# Tuning a minibinder against a prebacteriocin from Lactobacillaceae

Target: MTEENSEILLNKMSKAYMDPEVEKIPELKKILLKHASELNENMSYIQVVTGLSNEISAYYLKHHSIPESVLNVYNHIKSEVRSGKIDADEMRKHALAAGILSFPINFGSL

Starting binder: VIYITKKQLENILVNTFNYYFLYKSPDDDDSPKVSLLEMKRAERIVRRLERLLEYYMRKGKIKLQ

Co-folded model of the target and the binder:
Amino acid sequence: MTEENSEILLNKMSKAYMDPEVEKIPELKKILLKHASELNENMSYIQVVTGLSNEISAYYLKHHSIPESVLNVYNHIKSEVRSGKIDADEMRKHALAAGILSFPINFGSL
Amino acid sequence: VIYITKKQLENILVNTFNYYFLYKSPDDDDSPKVSLLEMKRAERIVRRLERLLEYYMRKGKIKLQ
Repeated sequence: MTEENSEILLNKMSKAYMDPEVEKIPELKKILLKHASELNENMSYIQVVTGLSNEISAYYLKHHSIPESVLNVYNHIKSEVRSGKIDADEMRKHALAAGILSFPINFGSL
Repeated sequence: VIYITKKQLENILVNTFNYYFLYKSPDDDDSPKVSLLEMKRAERIVRRLERLLEYYMRKGKIKLQ
């Protein structure tokens, strides 16, 4: 885990947390706070970004919208995957394991 | 008959979304406007899969636990 990657992501997450649009959405505030806490507790970076991206994706699929500040957090993760700073195969492995065991059930569109 | 939990169903949809948005996205433009279009494209794929799964559930071929 690199401290430099964590600092950049935390900065974007902090900006999203302070966004007036996000302030009105407790679900997004909880997602941001949970994963920022994980970064501060030295949880592995790939585990944190896997969980964070999964929860942002689940939020979008449920609500059909996403604040731009949260999209910027998500785009940062995407850019690290695209550039190879995050190993896409490792991230997928973590997503499959985490999603099976701990993913909350919410099927508003079913 | 295939049995899945609500957690497994949501995981299938989320992982499908992430595949098309995070892993397979061809565009290297990070602007919010382009990213939102890519998210909508990935969502359309997920919604097609969701409708297919719902069809199988109505036919009794998939049962939700």

Every structure and binding change here was predicted by a computational model, and none was measured.

## Helix 2 and the loop before it

K6V, M39V and K40W together weakened predicted binding. In the binder's second helix, M39 had reached target Y60, I66 and Y74, while the shorter valine reached only Y60. Position 6 stayed out of contact and position 40 still only grazed Y60. The pose also shifted, so the lost packing was only one possible cause.

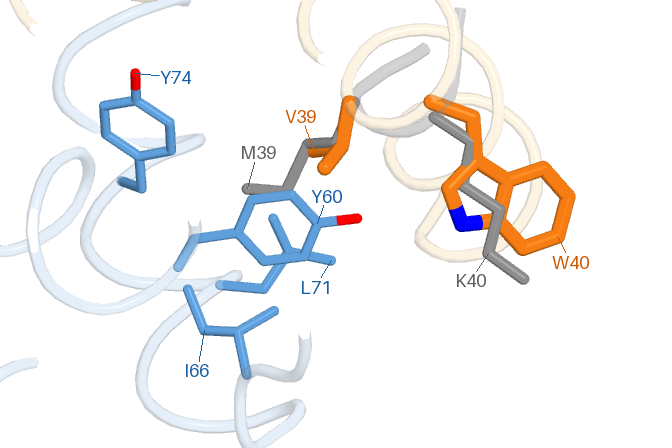
M39V and K40W near target Y60, I66, L71 and Y74, with old side chains gray, new ones orange and target residues blue. Only one of the repeated predictions is pictured each time, with dashes for its possible hydrogen bonds; only those that persist from model to model count as bonds in the text.

Computed against the starting design, Y23M, D30E and K63I came out positive for binding, and this candidate became the template. In helix 1, methionine kept the tyrosine's contacts with target M91 and R92 but exchanged V81 for A88. Its flexible chain may have fitted better, and neighboring L22 also reached target M91. In the loop, E30 traded a salt bridge with target R82 for a backbone hydrogen bond to N75. Position 63 made no steady contact.

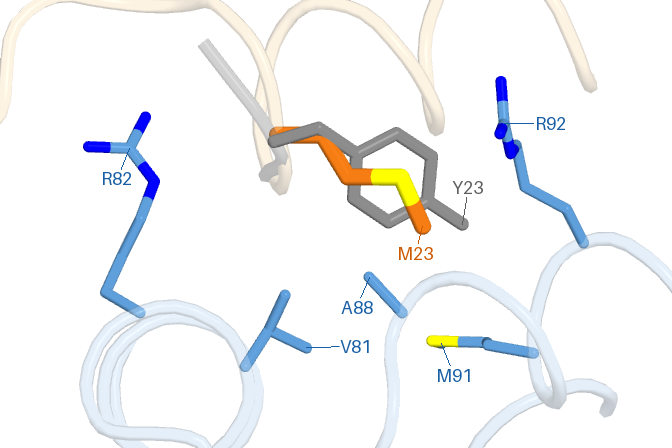
Y23M beside target V81, R82, A88, M91 and R92.

The thing to know about K7S, E30D and S31D is that they left predicted binding about where it was, so the template stayed. None of the new residues held a steady contact, and the bond from position 30 to target N75 disappeared. Binder D29 replaced E38 as the salt-bridge partner of target K78, perhaps compensating.

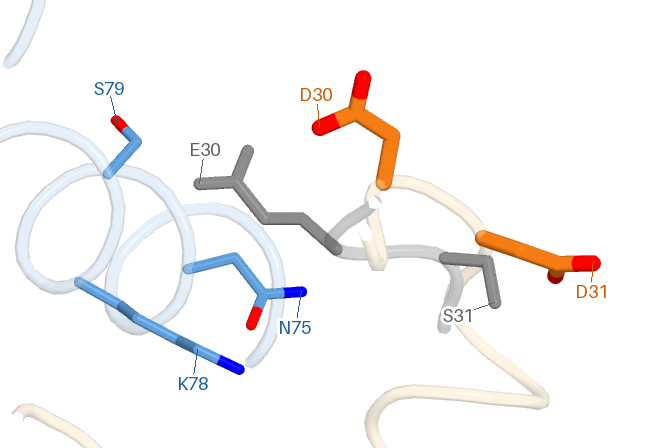
E30D and S31D near target N75, K78 and S79.

When I4Y, D27E and E43Q were introduced, the predicted verdict was severe impairment. The loop's D27 had paired with target R82, a contact the longer glutamate lost. Q43 kept the hydrogen bond to target H64, and Y4 only brushed the target. The pose moved, separating binder F17, Y19 and F21 from target Y74, R92 and K78, respectively, which may have outweighed new salt bridges from binder D29.

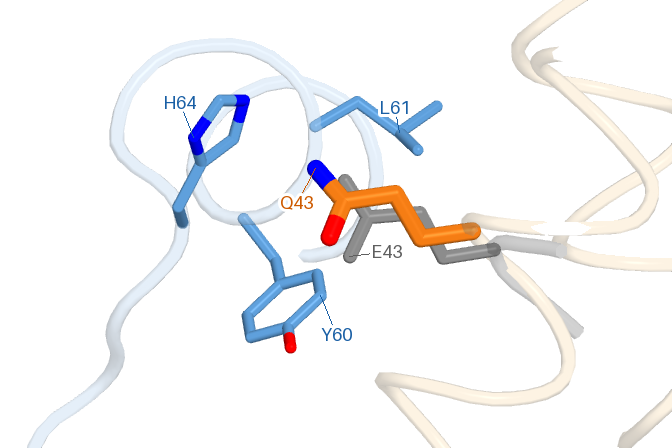
E43Q beside target Y60, L61 and H64.

Predicted binding after S35N, M39R and E43D was on par with the template's, and they were not kept. N35 still hydrogen-bonded to target N75, but R39 packed only against Y60 and the shorter D43 lost H64. New helix 1 contacts, including binder N15 with the backbone of target A95, may have compensated. M39's wider reach was apparently dispensable here.

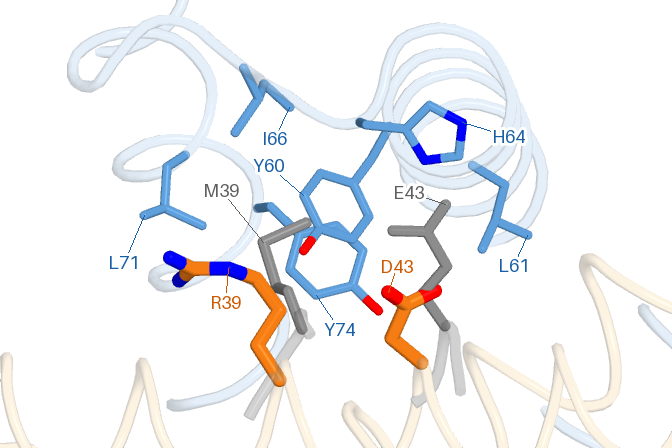
M39R and E43D near target Y60, L61, H64, I66, L71 and Y74.

## Where both helices meet target Y60 and L61

Carrying F17H, K24A and V46L, the binder was predicted to interact far more weakly than the template, and could not be placed reliably. Helix 1's F17 had nestled against target S57, Y60, L61 and Y74, with helix 2's V46 also on L61, while K24 was peripheral. A polar histidine or a larger leucine could have upset this largely hydrophobic patch.

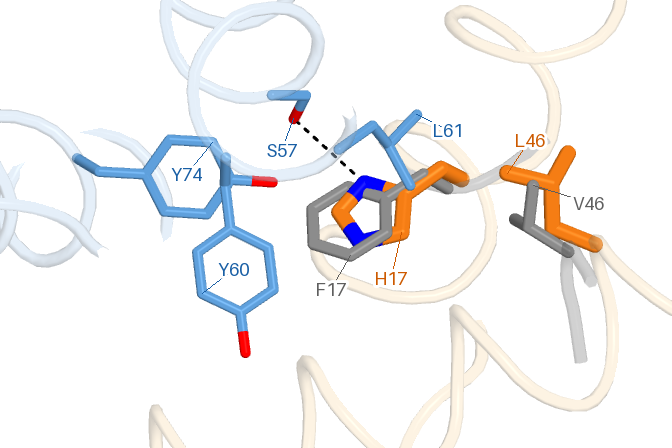
F17H and V46L with target S57, Y60, L61 and Y74.

I4N, K40E and R47I sharply weakened modelled binding. Positions 4 and 40 had only grazed the target, but R47 in helix 2 had hydrogen-bonded to the backbone of target L61, which an isoleucine side chain cannot do. That was a plausible cause, though binder N18 also lost its bond to target N54, and binder E38 its salt bridge with K78.

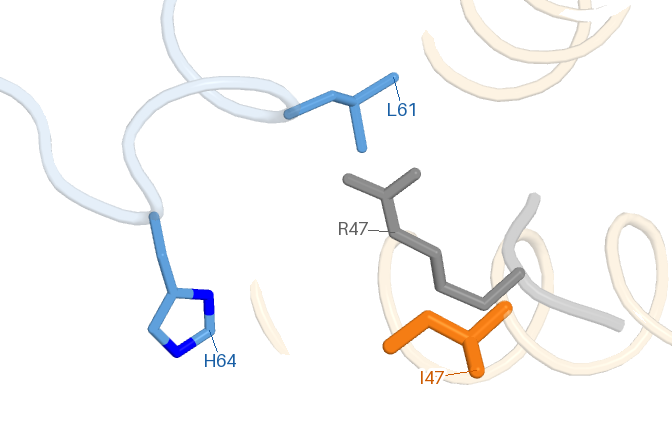
R47I beside target L61 and H64.

Computed against the template, I12K, F17Y and M39Y were strongly negative for binding. No dependable pose emerged, so any explanation was guesswork. The tyrosines added a hydroxyl and bulk at neighboring sites against target Y60 and Y74, while lysine put a charge where I12 had skimmed target I100.

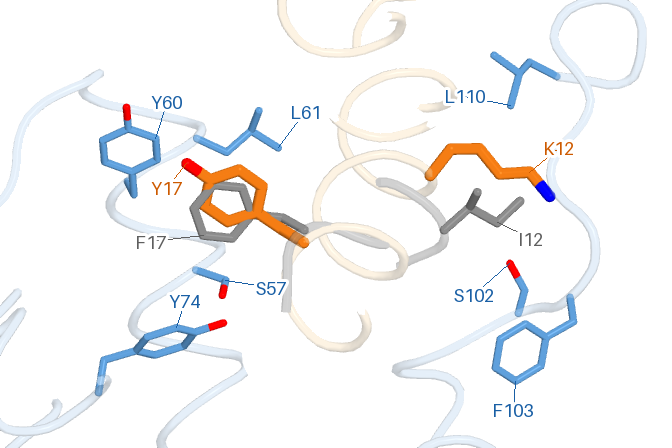
F17Y and I12K with target S57, Y60, L61, Y74, S102, F103 and L110.

## Helix 1 and the first strand

The thing to know about I2L, N15E and N18F is that they greatly weakened the predicted interaction. Helix 1's N18 had hydrogen-bonded to target S53, N54, S57 and Y74. Phenylalanine could only pack there, and binder L22 and M23 lost target M91. Those losses probably outweighed E15's new salt bridge with target R92. Position 2 merely moved from target P104 to F103.

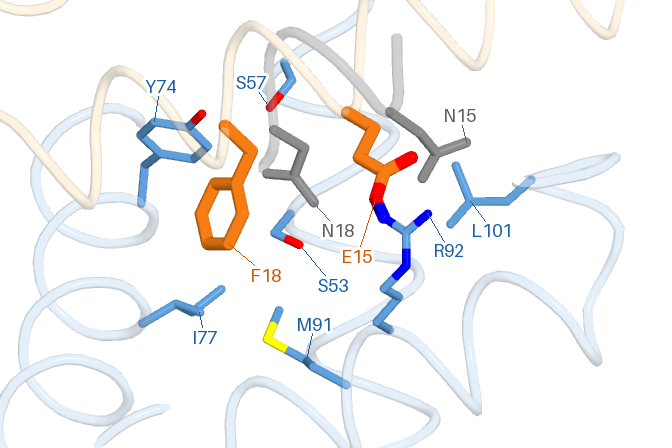
N18F and N15E among target S53, S57, Y74, I77, M91, R92 and L101.

With V14I, L22P and P32D introduced, the computed verdict was major impairment, with no trustworthy pose. L22 had packed against target Y74, I77, K78 and M91, and proline would shorten that side chain and likely distort the end of helix 1. Alternatively, I14 might have crowded target N54 and A58, or D32 repelled target E68.

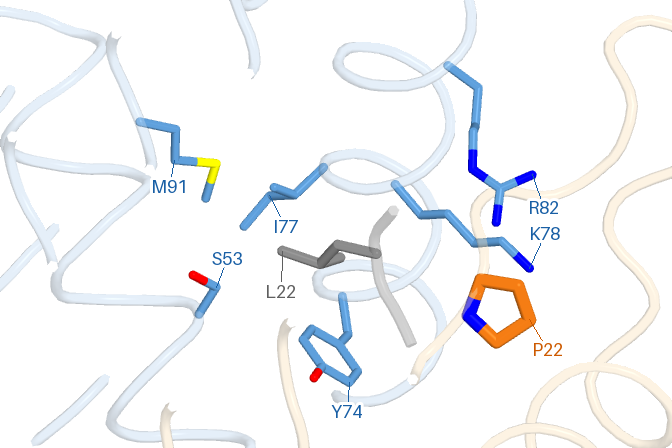
L22P, laid onto the template's pose, with target S53, Y74, I77, K78, R82 and M91.

Predicted binding after I2F, L13M and V46H was far worse than the template's, and again the pose was uncertain. In the first strand, I2 had rested on target P104, while L13 had brushed L61 and V46 had packed against it. Both replacements tried at 46 were larger than valine, hinting at limited room, but neither was tested alone.

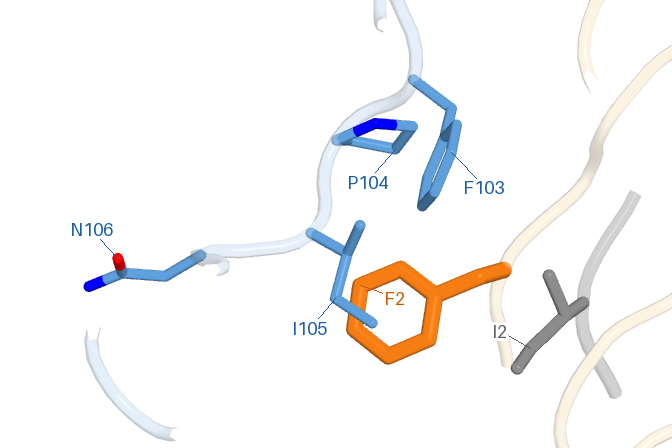
I2F near target F103, P104, I105 and N106.

## Around target L71, Y74 and K78

Carrying Y3M, K7S and S35A, the binder formed a stronger predicted interaction and became the template. A35 gave up serine's hydrogen bond to target N75 but stayed against L71. Alanine suits a nonpolar neighbor and favors helices, which may have helped. M3 and S7 made no steady contact, while binder N15 gained a bond to the backbone of target I100. No single mutation could be credited.

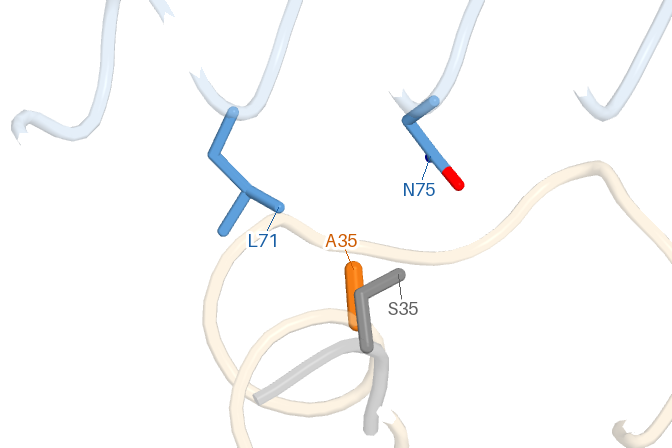
S35A beside target L71 and N75.

V14L, F17Y and P26A greatly weakened predicted binding. L14 kept valine's partners, but Y17 lost target Y74, and A26 lost the loop's backbone hydrogen bond to target K78. Binder N18 also left target S53. This second candidate with F17Y suggested that the site disliked a hydroxyl, though the other mutations clouded that reading.

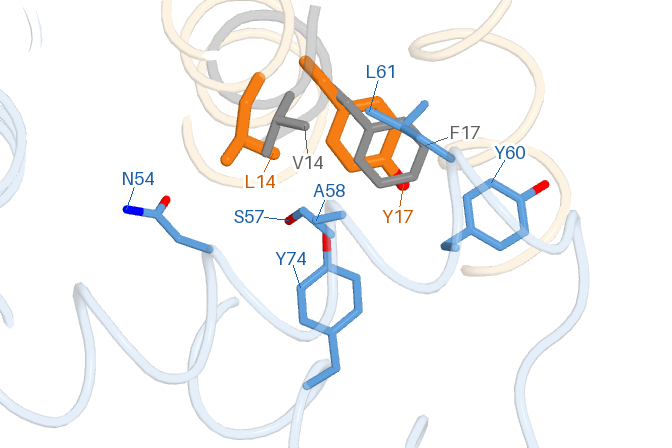
F17Y and V14L with target N54, S57, A58, Y60, L61 and Y74.

Computed against the template, V1Q, E38Y and L53I were positive for binding, and all were carried forward. Y38 only grazed target K78, so the glutamate's salt bridge was apparently expendable. Farther along helix 2, I53 made a new hydrophobic contact with target F107, while Q1 stayed clear. Binder N18, Y19 and M23 regained target N54, R92 and M91, respectively, so the benefit may have been partly indirect.

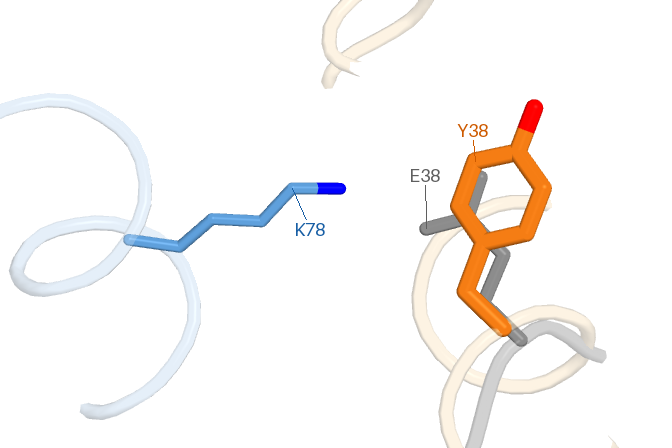
E38Y beside target K78.

The thing to know about L22E, K24R and R47Q is that they weakened the modelled interaction. E22 formed a salt bridge with target K78 but lost Y74, I77 and M91, probably a poor trade for leucine's hydrophobic packing. R24 put positive charge near target R82, and Q47 lost the bond to target L61's backbone.

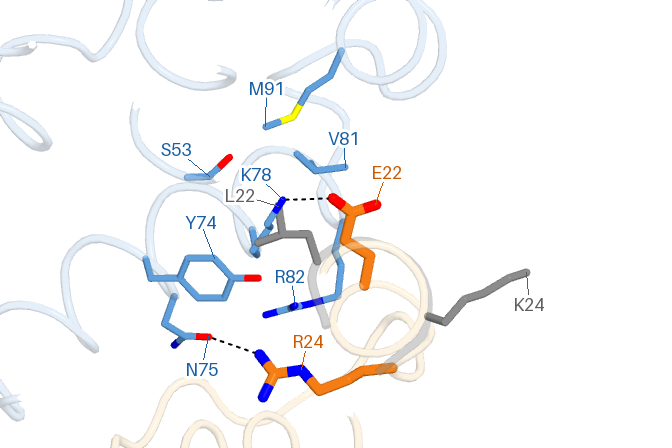
L22E and K24R near target S53, Y74, N75, K78, V81, R82 and M91.

When F17I, N18S and I62L were introduced, the predicted verdict was heavy impairment. Both I17 and S18 lost target Y74, presumably for lack of reach, although serine kept hydrogen bonds to N54 and S57. Binder M39 and V46 also lost packing, and L62 in the second strand only brushed target F103.

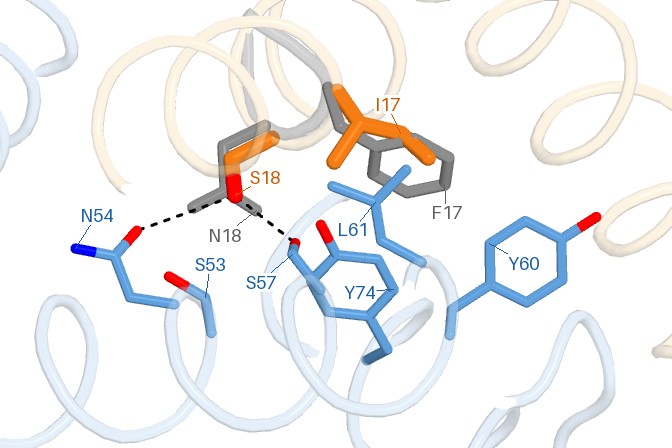
F17I and N18S with target S53, N54, S57, Y60, L61 and Y74.

## What this target wants from a binder

The best design carried V1Q, Y3M, K7S, Y23M, D30E, S35A, E38Y, L53I and K63I. It had a confidently modelled interface and far better predicted binding than the starting design.

Final binder: QIMITKSQLENILVNTFNYYFLMKSPDDDESPKVALLYMKRAERIVRRLERLIEYYMRKGKIILQ

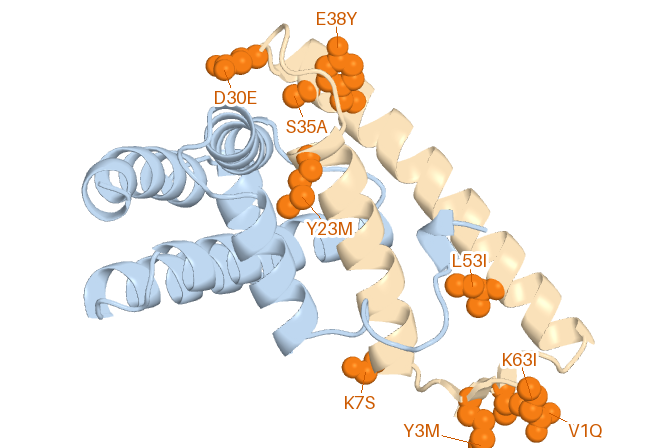
The final complex, with the target pale blue, the binder pale orange and side chains that differ from the start as orange spheres.

Mutations always came in groups, so each preference was an inference. The predictions favored a helix 1 anchored by phenylalanine at 17 against target Y60, L61 and Y74, asparagine at 18 hydrogen-bonding to N54, S57 and Y74, and leucine at 22 against I77 and M91. Every candidate altering one of these fared worse. They also favored small valines at binder positions 14 and 46, and arginine at 47 reaching the backbone of target L61.

Toward the edges, the better predictions came with nonpolar side chains: binder M23 by target A88 and M91, binder A35 by L71, and binder I53 by F107. The salt bridges of binder D30 and E38 looked optional. The predictions argued against extra bulk at 14 or 46, polar rings at 17, proline at 22, and trading hydrophobic packing or N18's hydrogen bonds for a new salt bridge.